Q: The target is methionyl-tRNA synthetase, or a portion of it: MSHSEVYKWFELYFPQYAGDKVETWFQNGKNSIRIRQKNHQEFIFTFNNEGNWRFETVESFMNGLRGGKK

The starting binder is a nanobody: EVQLLESGGGEVQPGGSLRLSCAASGFTVSTNVMSWYRQAPGKQREWVSTINTLGKTEYAESVKGRFTISRDNAKNTLYLQMSSLRAEDTAVYYCATYSATPTRTFRSGRLYWGQGTLVTVKP

Backbone model:
């Protein structure tokens, strides 16, 4: 899935965080984007191989990367 | 519990029309993102259309202009109006929604599917 397609799905699923509220967005790896809002909040939106999605704060995403190591 | 029951499938001639229905229980259609998917013989399941909580609709390019997704909030029911049907539209059609599991820091959506309804467009 291209990152532009991931963003299109983000707009569909989370319209309250999309549109005029978005300053910009970036690629965040495979099927994953990082969205910066005009209020300076940032989120990660990711699809997995089965078409399921995850929408989370950057803090939650970073904690998941560290989840196997404490 | 979330349940989705599709109906309205059948056989139709090319150029014909069908209206599919998806009766939902265990959740409210108007407050969830709702989708139609289809699976043709020998192909992977493909996305057809989605309606979001604000009523915004999107369509796969292959069905744009021929299919219309809608909902009836009083009946808690999702619809797919199909017109100008073609042989390549032959598939089992599935109603789908995401069941979200929110925590303090994240949400995740898992797709739930109905049993499907068969649409056959005769050659």
């Amino acid at each position: 899935m291209s990152h532009s397609e991931v963003y299109k799905w983000f707009e569909l699923y989370f319209p309250q965080y999309a549109g005029d509220k978005v300053e910009t967005w970036f690629q965040n790896g495979k099927n994953s984007i990082r969205i910066r809002q005009k209020n300076h909040q940032e989120f990660i939106f990711t699809f997995n191989n089965e078409g399921n999605w995850r929408f989370e704060t950057v803090e939650s995403f970073m904690n998941g990367l560290r989840g196997g190591k404490k | 519990e979330v349940q989705l029951l599709e109906s309205g499938g059948g056989e139709v001639q090319p150029g014909g029309s069908l209206r599919l229905s998806c009766a939902a229980s265990g959740f409210t259609v108007s407050t969830n993102v709702m989708s139609w998917y289809r699976q043709a013989p020998g192909k992977q399941r493909e996305w057809v259309s989605t309606i979001n909580t604000l009523g915004k609709t999107e369509y796969a390019e292959s069905v744009k202009g021929r299919f219309t997704i809608s909902r009836d909030n009083a009946k808690n029911t999702l619809y797919l109006q199909m017109s100008s049907l073609r042989a390549e539209d032959t598939a089992v059609y599935y109603c789908a929604t995401y069941s979200a599991t929110p925590t303090r820091t994240f949400r995740s959506g898992r797709l739930y599917w109905g049993q499907g309804t068969l649409v056959t467009v005769k050659p």

Where do they meet?

A: The target offers a helical patch with W9, L12, Y13 and P15, and a strand running from G51 to T57. The nanobody covers the patch with CDR1, CDR2 and framework W47, while CDR3 pairs with the strand through backbone hydrogen bonds. Numbering is sequential along each chain, with no antibody scheme. Every structure and effect on binding here comes from computation rather than experiment.

Q: Call the best design so far the template. What does the first round, F106V in CDR3, do to it?

A: Predicted affinity is about the same, so the template stays. Phenylalanine rests against target R54 and E56, which the smaller valine only grazes. Two hydrogen bonds also disappear, from binder Y98 to the target's G51 backbone and from binder L111's backbone to target N52, at no evident cost.

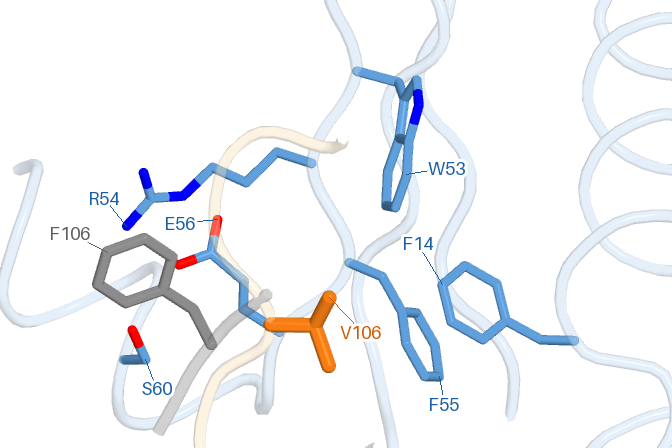
F106V near target R54, F55 and E56, with the old side chain gray, the new one orange and target residues blue. The close-ups each come from a single predicted structure, whose polar contacts are dashed; a bond that most other predictions lack is treated as absent in the text.

Q: And L54V, in CDR2?

A: The calculation has no real preference, and leucine stays. Either side chain lies against target P15, so the shorter one seems sufficient for that hydrophobic contact.

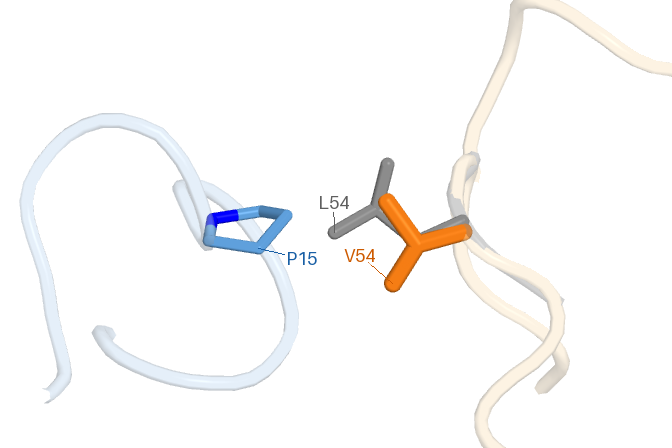
L54V beside target P15.

Q: What about V33P in CDR1, L54F in CDR2 and R107N in CDR3 together?

A: Predicted affinity is lower, and the set is dropped. In the template, V33 meets target Y13, L54 meets target P15, and R107 lies on target W53 while pairing with the F55 backbone. The variant cannot be placed reliably, so its contacts are unknown. Proline could distort CDR1, or asparagine could cover W53 poorly, but no single mutation can be blamed.

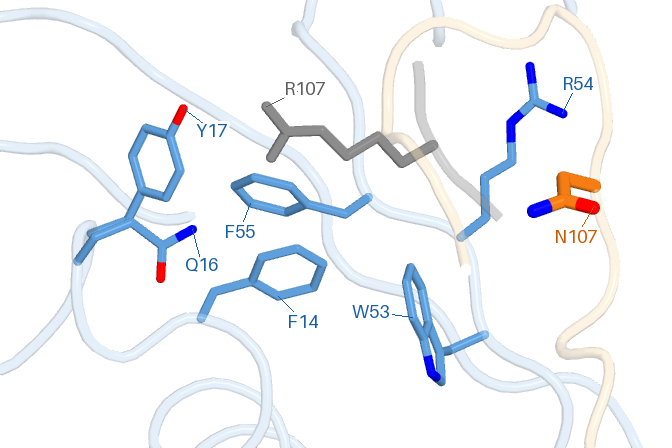
R107N overlaid on the earlier design's pose, near target F14, W53 and F55.

Q: How does K56R in CDR2 fare with R107I and L111M in CDR3?

A: It comes out roughly level, and none is kept. Isoleucine preserves the contacts with target W53 and the F55 backbone and adds F14, while binder T50 reaches target W9. Methionine loses the backbone hydrogen bond to target N52, and binder residue 56 still only brushes target L12. Gains and losses may cancel.

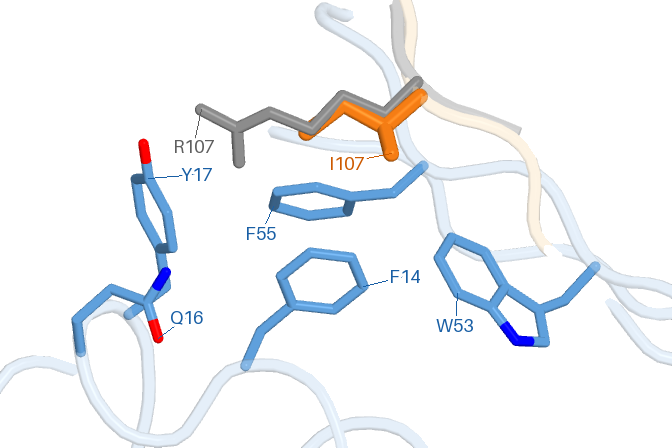
R107I among target F14, Y17, W53 and F55.

Q: What happens with Y98N in CDR3?

A: Predicted affinity is much higher, and this becomes the template. Like tyrosine, asparagine touches target Y13 and hydrogen-bonds to both Y13 and the G51 backbone, though in this model it gives up contact with W53. Elsewhere, binder T50, K56 and L111 settle against target W9, L12 and G51, respectively. A plausible reading is that making the same bonds with less bulk lets the surrounding surfaces fit more closely.

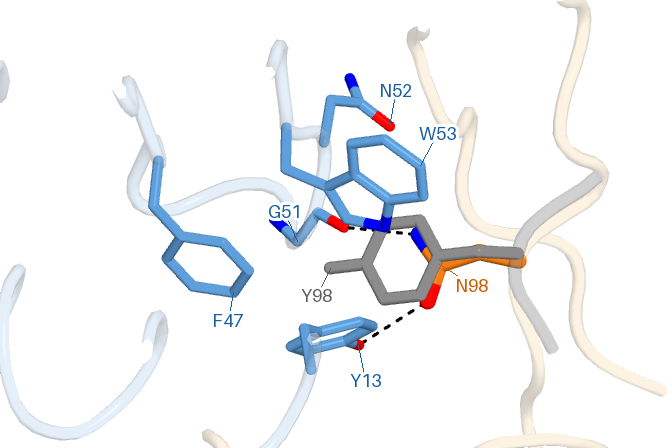
Y98N with target Y13, G51 and W53.

Q: And G109R, further along CDR3?

A: The calculation disfavors it, so glycine stays. Backbone pairing with target W53 survives, and both the arginine and binder N98 gain contact with that tryptophan. However, N98 no longer packs against target Y13, and binder T50 leaves target W9. A large side chain here may shift the nanobody away from the helical patch.

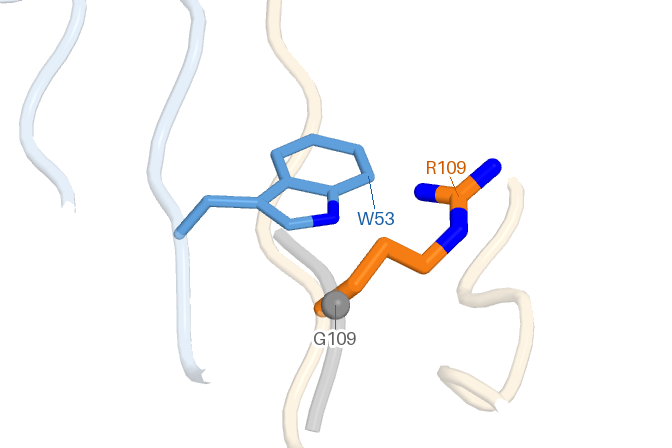
G109R beside target W53.

Q: What comes of A100V, T105G and R107L, all in CDR3?

A: Together they are favored, and all three enter the template. Valine sits against target W53, as alanine does. Glycine loses threonine's backbone hydrogen bond to target S60. Leucine keeps the W53 contact and the backbone pairing with target F55, but lacks the F55 packing and the hydrogen bond to target Y17 that arginine has in the outgoing template. Nonpolar side chains may suit the surroundings of W53, but the contacts don't explain the gain, and the credit belongs to the set.

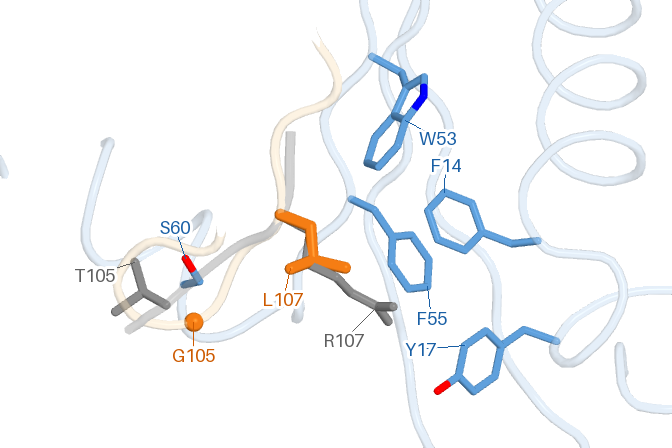
R107L and T105G near target Y17, W53, F55 and S60.

Q: Does F106Y change anything?

A: Predicted affinity hardly moves, and the mutation is not kept. Both rings lie against target R54 and E56, and tyrosine's hydroxyl finds no hydrogen-bond partner on the target.

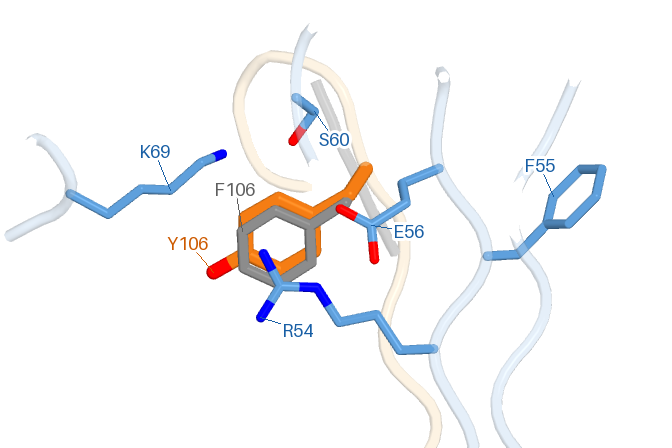
F106Y with target R54, E56 and K69.

Q: What does L54V do on the present template?

A: Again it makes no appreciable difference, so L54 remains. Contact with target P15 persists with either residue, which suggests that this spot tolerates a small change in size.

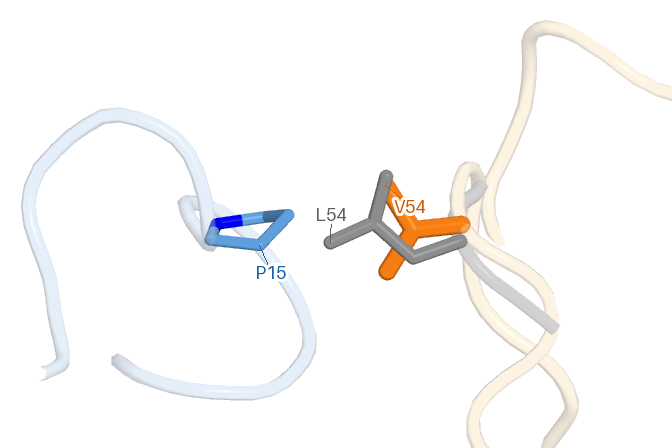
L54V next to target P15.

Q: How about L111S in CDR3?

A: This one lowers predicted affinity and is set aside. Serine keeps the backbone hydrogen bond to target N52 and adds bonds to the target's E50 and G51 backbones, while binder W113 gains contact with E50. What goes is leucine's packing against G51. The new bonds may not repay that loss, since polar groups must give up water to form them.

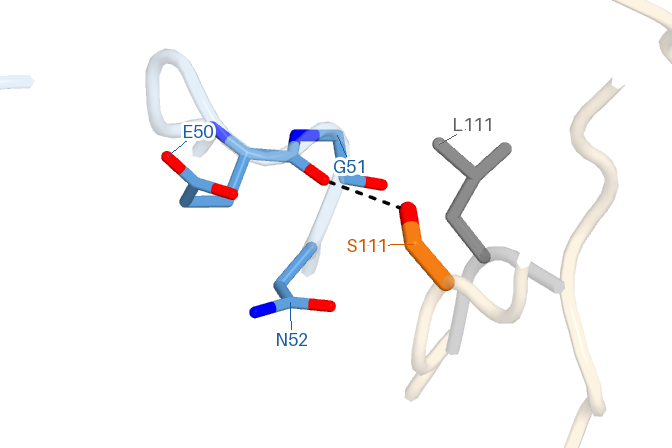
L111S with target E50, G51 and N52.

Q: And N98Y, which restores the starting residue?

A: The reversal is disfavored, and asparagine stays. Here both residues touch target Y13 and W53 and hydrogen-bond to Y13 and the G51 backbone. With tyrosine, binder R110 gains contact with target N52, but binder T50 and L111 lose target W9 and G51. Those contacts appear with Y98N, supporting the idea that bulk at 98 affects how the rest of the nanobody sits.

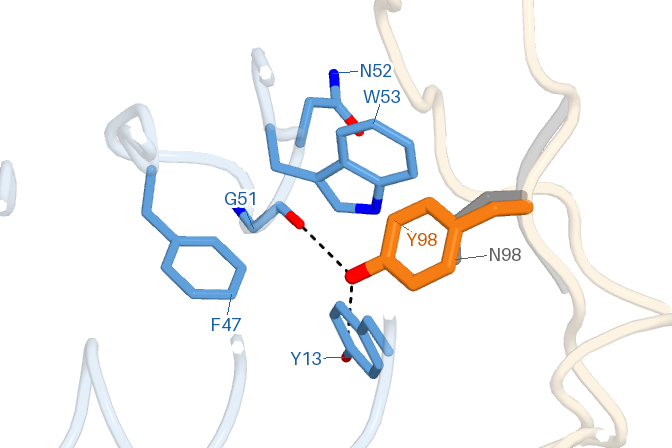
N98Y among target Y13, G51, N52 and W53.

Q: What about a round combining K56R, L107I and L111R?

A: Predicted affinity is essentially unchanged, as is the template. The old contacts at these positions persist. Binder R56 adds a salt bridge to target E11, I107 adds packing with target F14 and F55, and R111 reaches target E50 and hydrogen-bonds to Y13. The extra contacts bring no computed benefit, perhaps because ordering and desolvating long charged side chains has a cost.

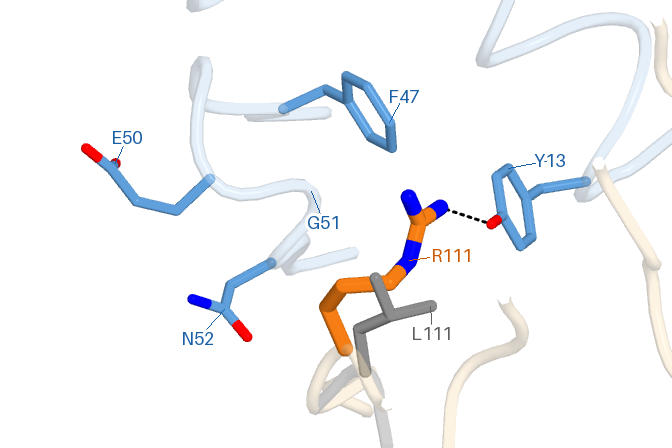
L111R near target Y13, E50, G51 and N52.

Q: And L111M by itself?

A: It is disfavored by the calculation, so leucine is retained. Both residues rest on target G51 and make the backbone hydrogen bond to target N52, so the contacts leave the drop unexplained. The earlier level result with methionine involves other mutations and a different template.

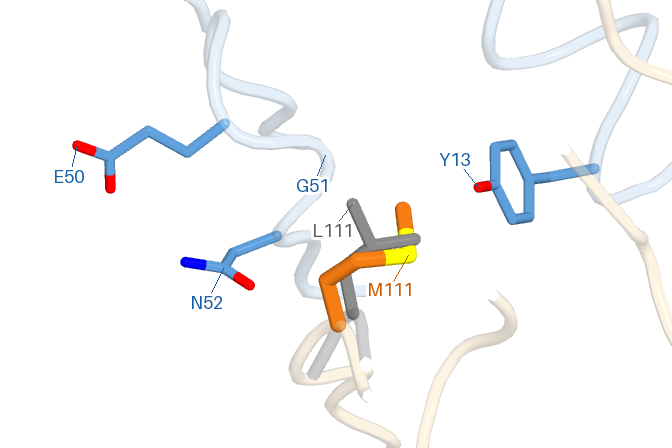
L111M near target Y13, G51 and N52.

Q: What does S35W in CDR1 do?

A: Predicted affinity falls sharply, and serine stays. Serine only skims target Y13, whereas tryptophan hydrogen-bonds to it and presses against target W9, Y13 and F47. Despite the added contacts, the likely interpretation is that so large a ring crowds the interface.

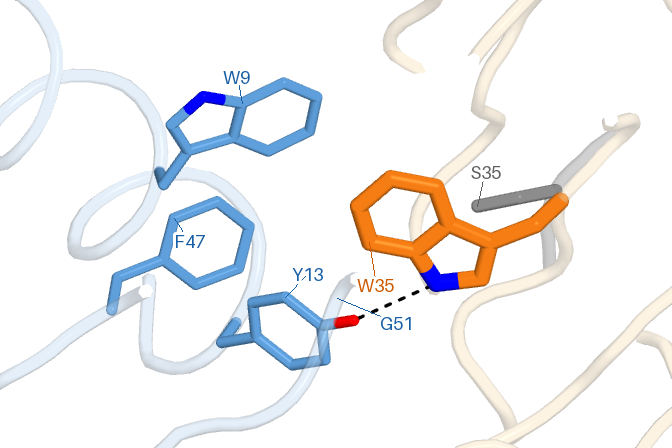
S35W with target W9, Y13 and F47.

Q: And S35D, together with R110S and L111K in CDR3?

A: The calculation strongly disfavors the set, and it is discarded. Binder D35 and K111 each gain a hydrogen bond to target Y13. Lysine still touches target G51 but loses the backbone bond to target N52, which binder residue 110 only grazes before and after. Binder T50 also loses target W9. Burying charge near Y13 could be costly, though the three effects cannot be separated.

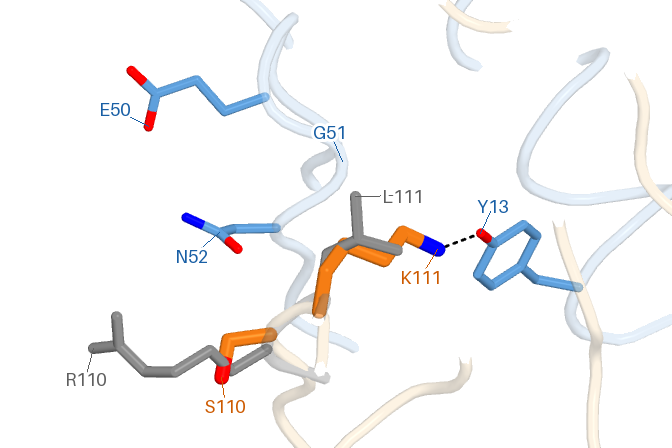
L111K and R110S near target Y13, E50, G51 and N52.

Q: How does F106V fare on the current template?

A: Predicted affinity is higher, and valine joins the template. It maintains phenylalanine's contacts with target R54 and E56, while neighboring binder L107 gains packing against target F14 and F55. In the first round the same mutation is neutral, with arginine at 107 and valine scarcely reaching the strand. Its value thus depends on the rest of the binder, and here it may help leucine settle among the aromatic rings.

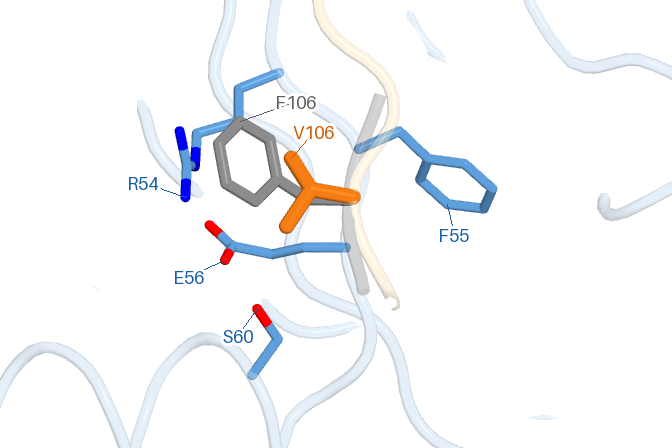
F106V with target R54, F55, E56 and S60.

Q: What about E58W in CDR2 with L107Y and G109T in CDR3?

A: Predicted affinity is far lower, and the template stands. There, binder E58 lies against target L12, L107 nestles among target F14, W53 and F55, and G109 pairs with the W53 backbone. No dependable arrangement emerges for the variant, so its contacts cannot be described. All three mutations add bulk, making crowding a reasonable guess.

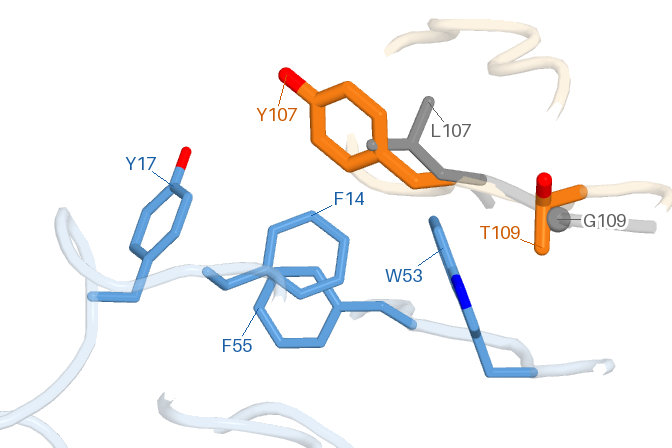
L107Y and G109T overlaid on the earlier design's pose, near target F14, Y17, W53 and F55.

Q: Which design is best overall?

A: The one carrying Y98N, A100V, T105G, F106V and R107L. Its predicted affinity is much higher than the starting nanobody's, and its interface is modelled with confidence. Its sequence is: EVQLLESGGGEVQPGGSLRLSCAASGFTVSTNVMSWYRQAPGKQREWVSTINTLGKTEYAESVKGRFTISRDNAKNTLYLQMSSLRAEDTAVYYCATNSVTPTRGVLSGRLYWGQGTLVTVKP

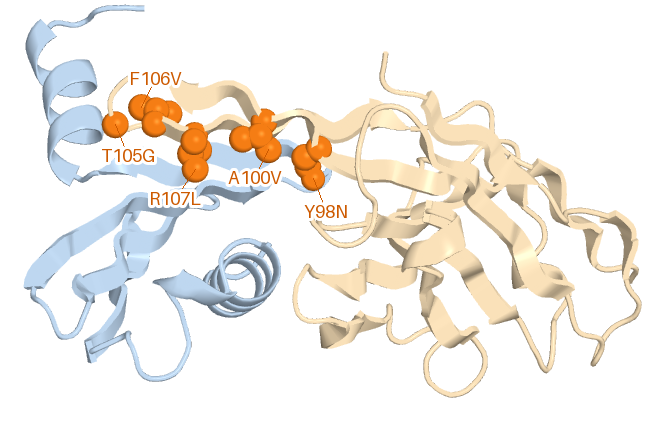
The whole final complex, with the target pale blue, the binder pale orange and side chains that differ from the start as orange spheres.

Q: So what does this target want from a binder?

A: The predictions favor a CDR3 that pairs its backbone with the target strand, through binder G105, L107 and G109 to target T57, F55 and W53. Over the helical patch, binder V33 covers target Y13, W47 and T50 cover target W9, and CDR2 surrounds target L12, with leucine or valine at 54 on target P15.

The clearest computed preference is at binder 98, for compact asparagine over tyrosine, hydrogen-bonding to target Y13 and the G51 backbone. Along the strand, modest nonpolar side chains are favored: V100 and L107 on target W53, supported only as a set with G105, then V106 in that setting. At 111, leucine on target G51 is preferred to serine or methionine.

The predictions argue against tryptophan at binder 35 and arginine at 109, and less certainly against new charge at 35. Added contacts alone are a poor guide here, since several variants gain them while predicted affinity stays level or falls.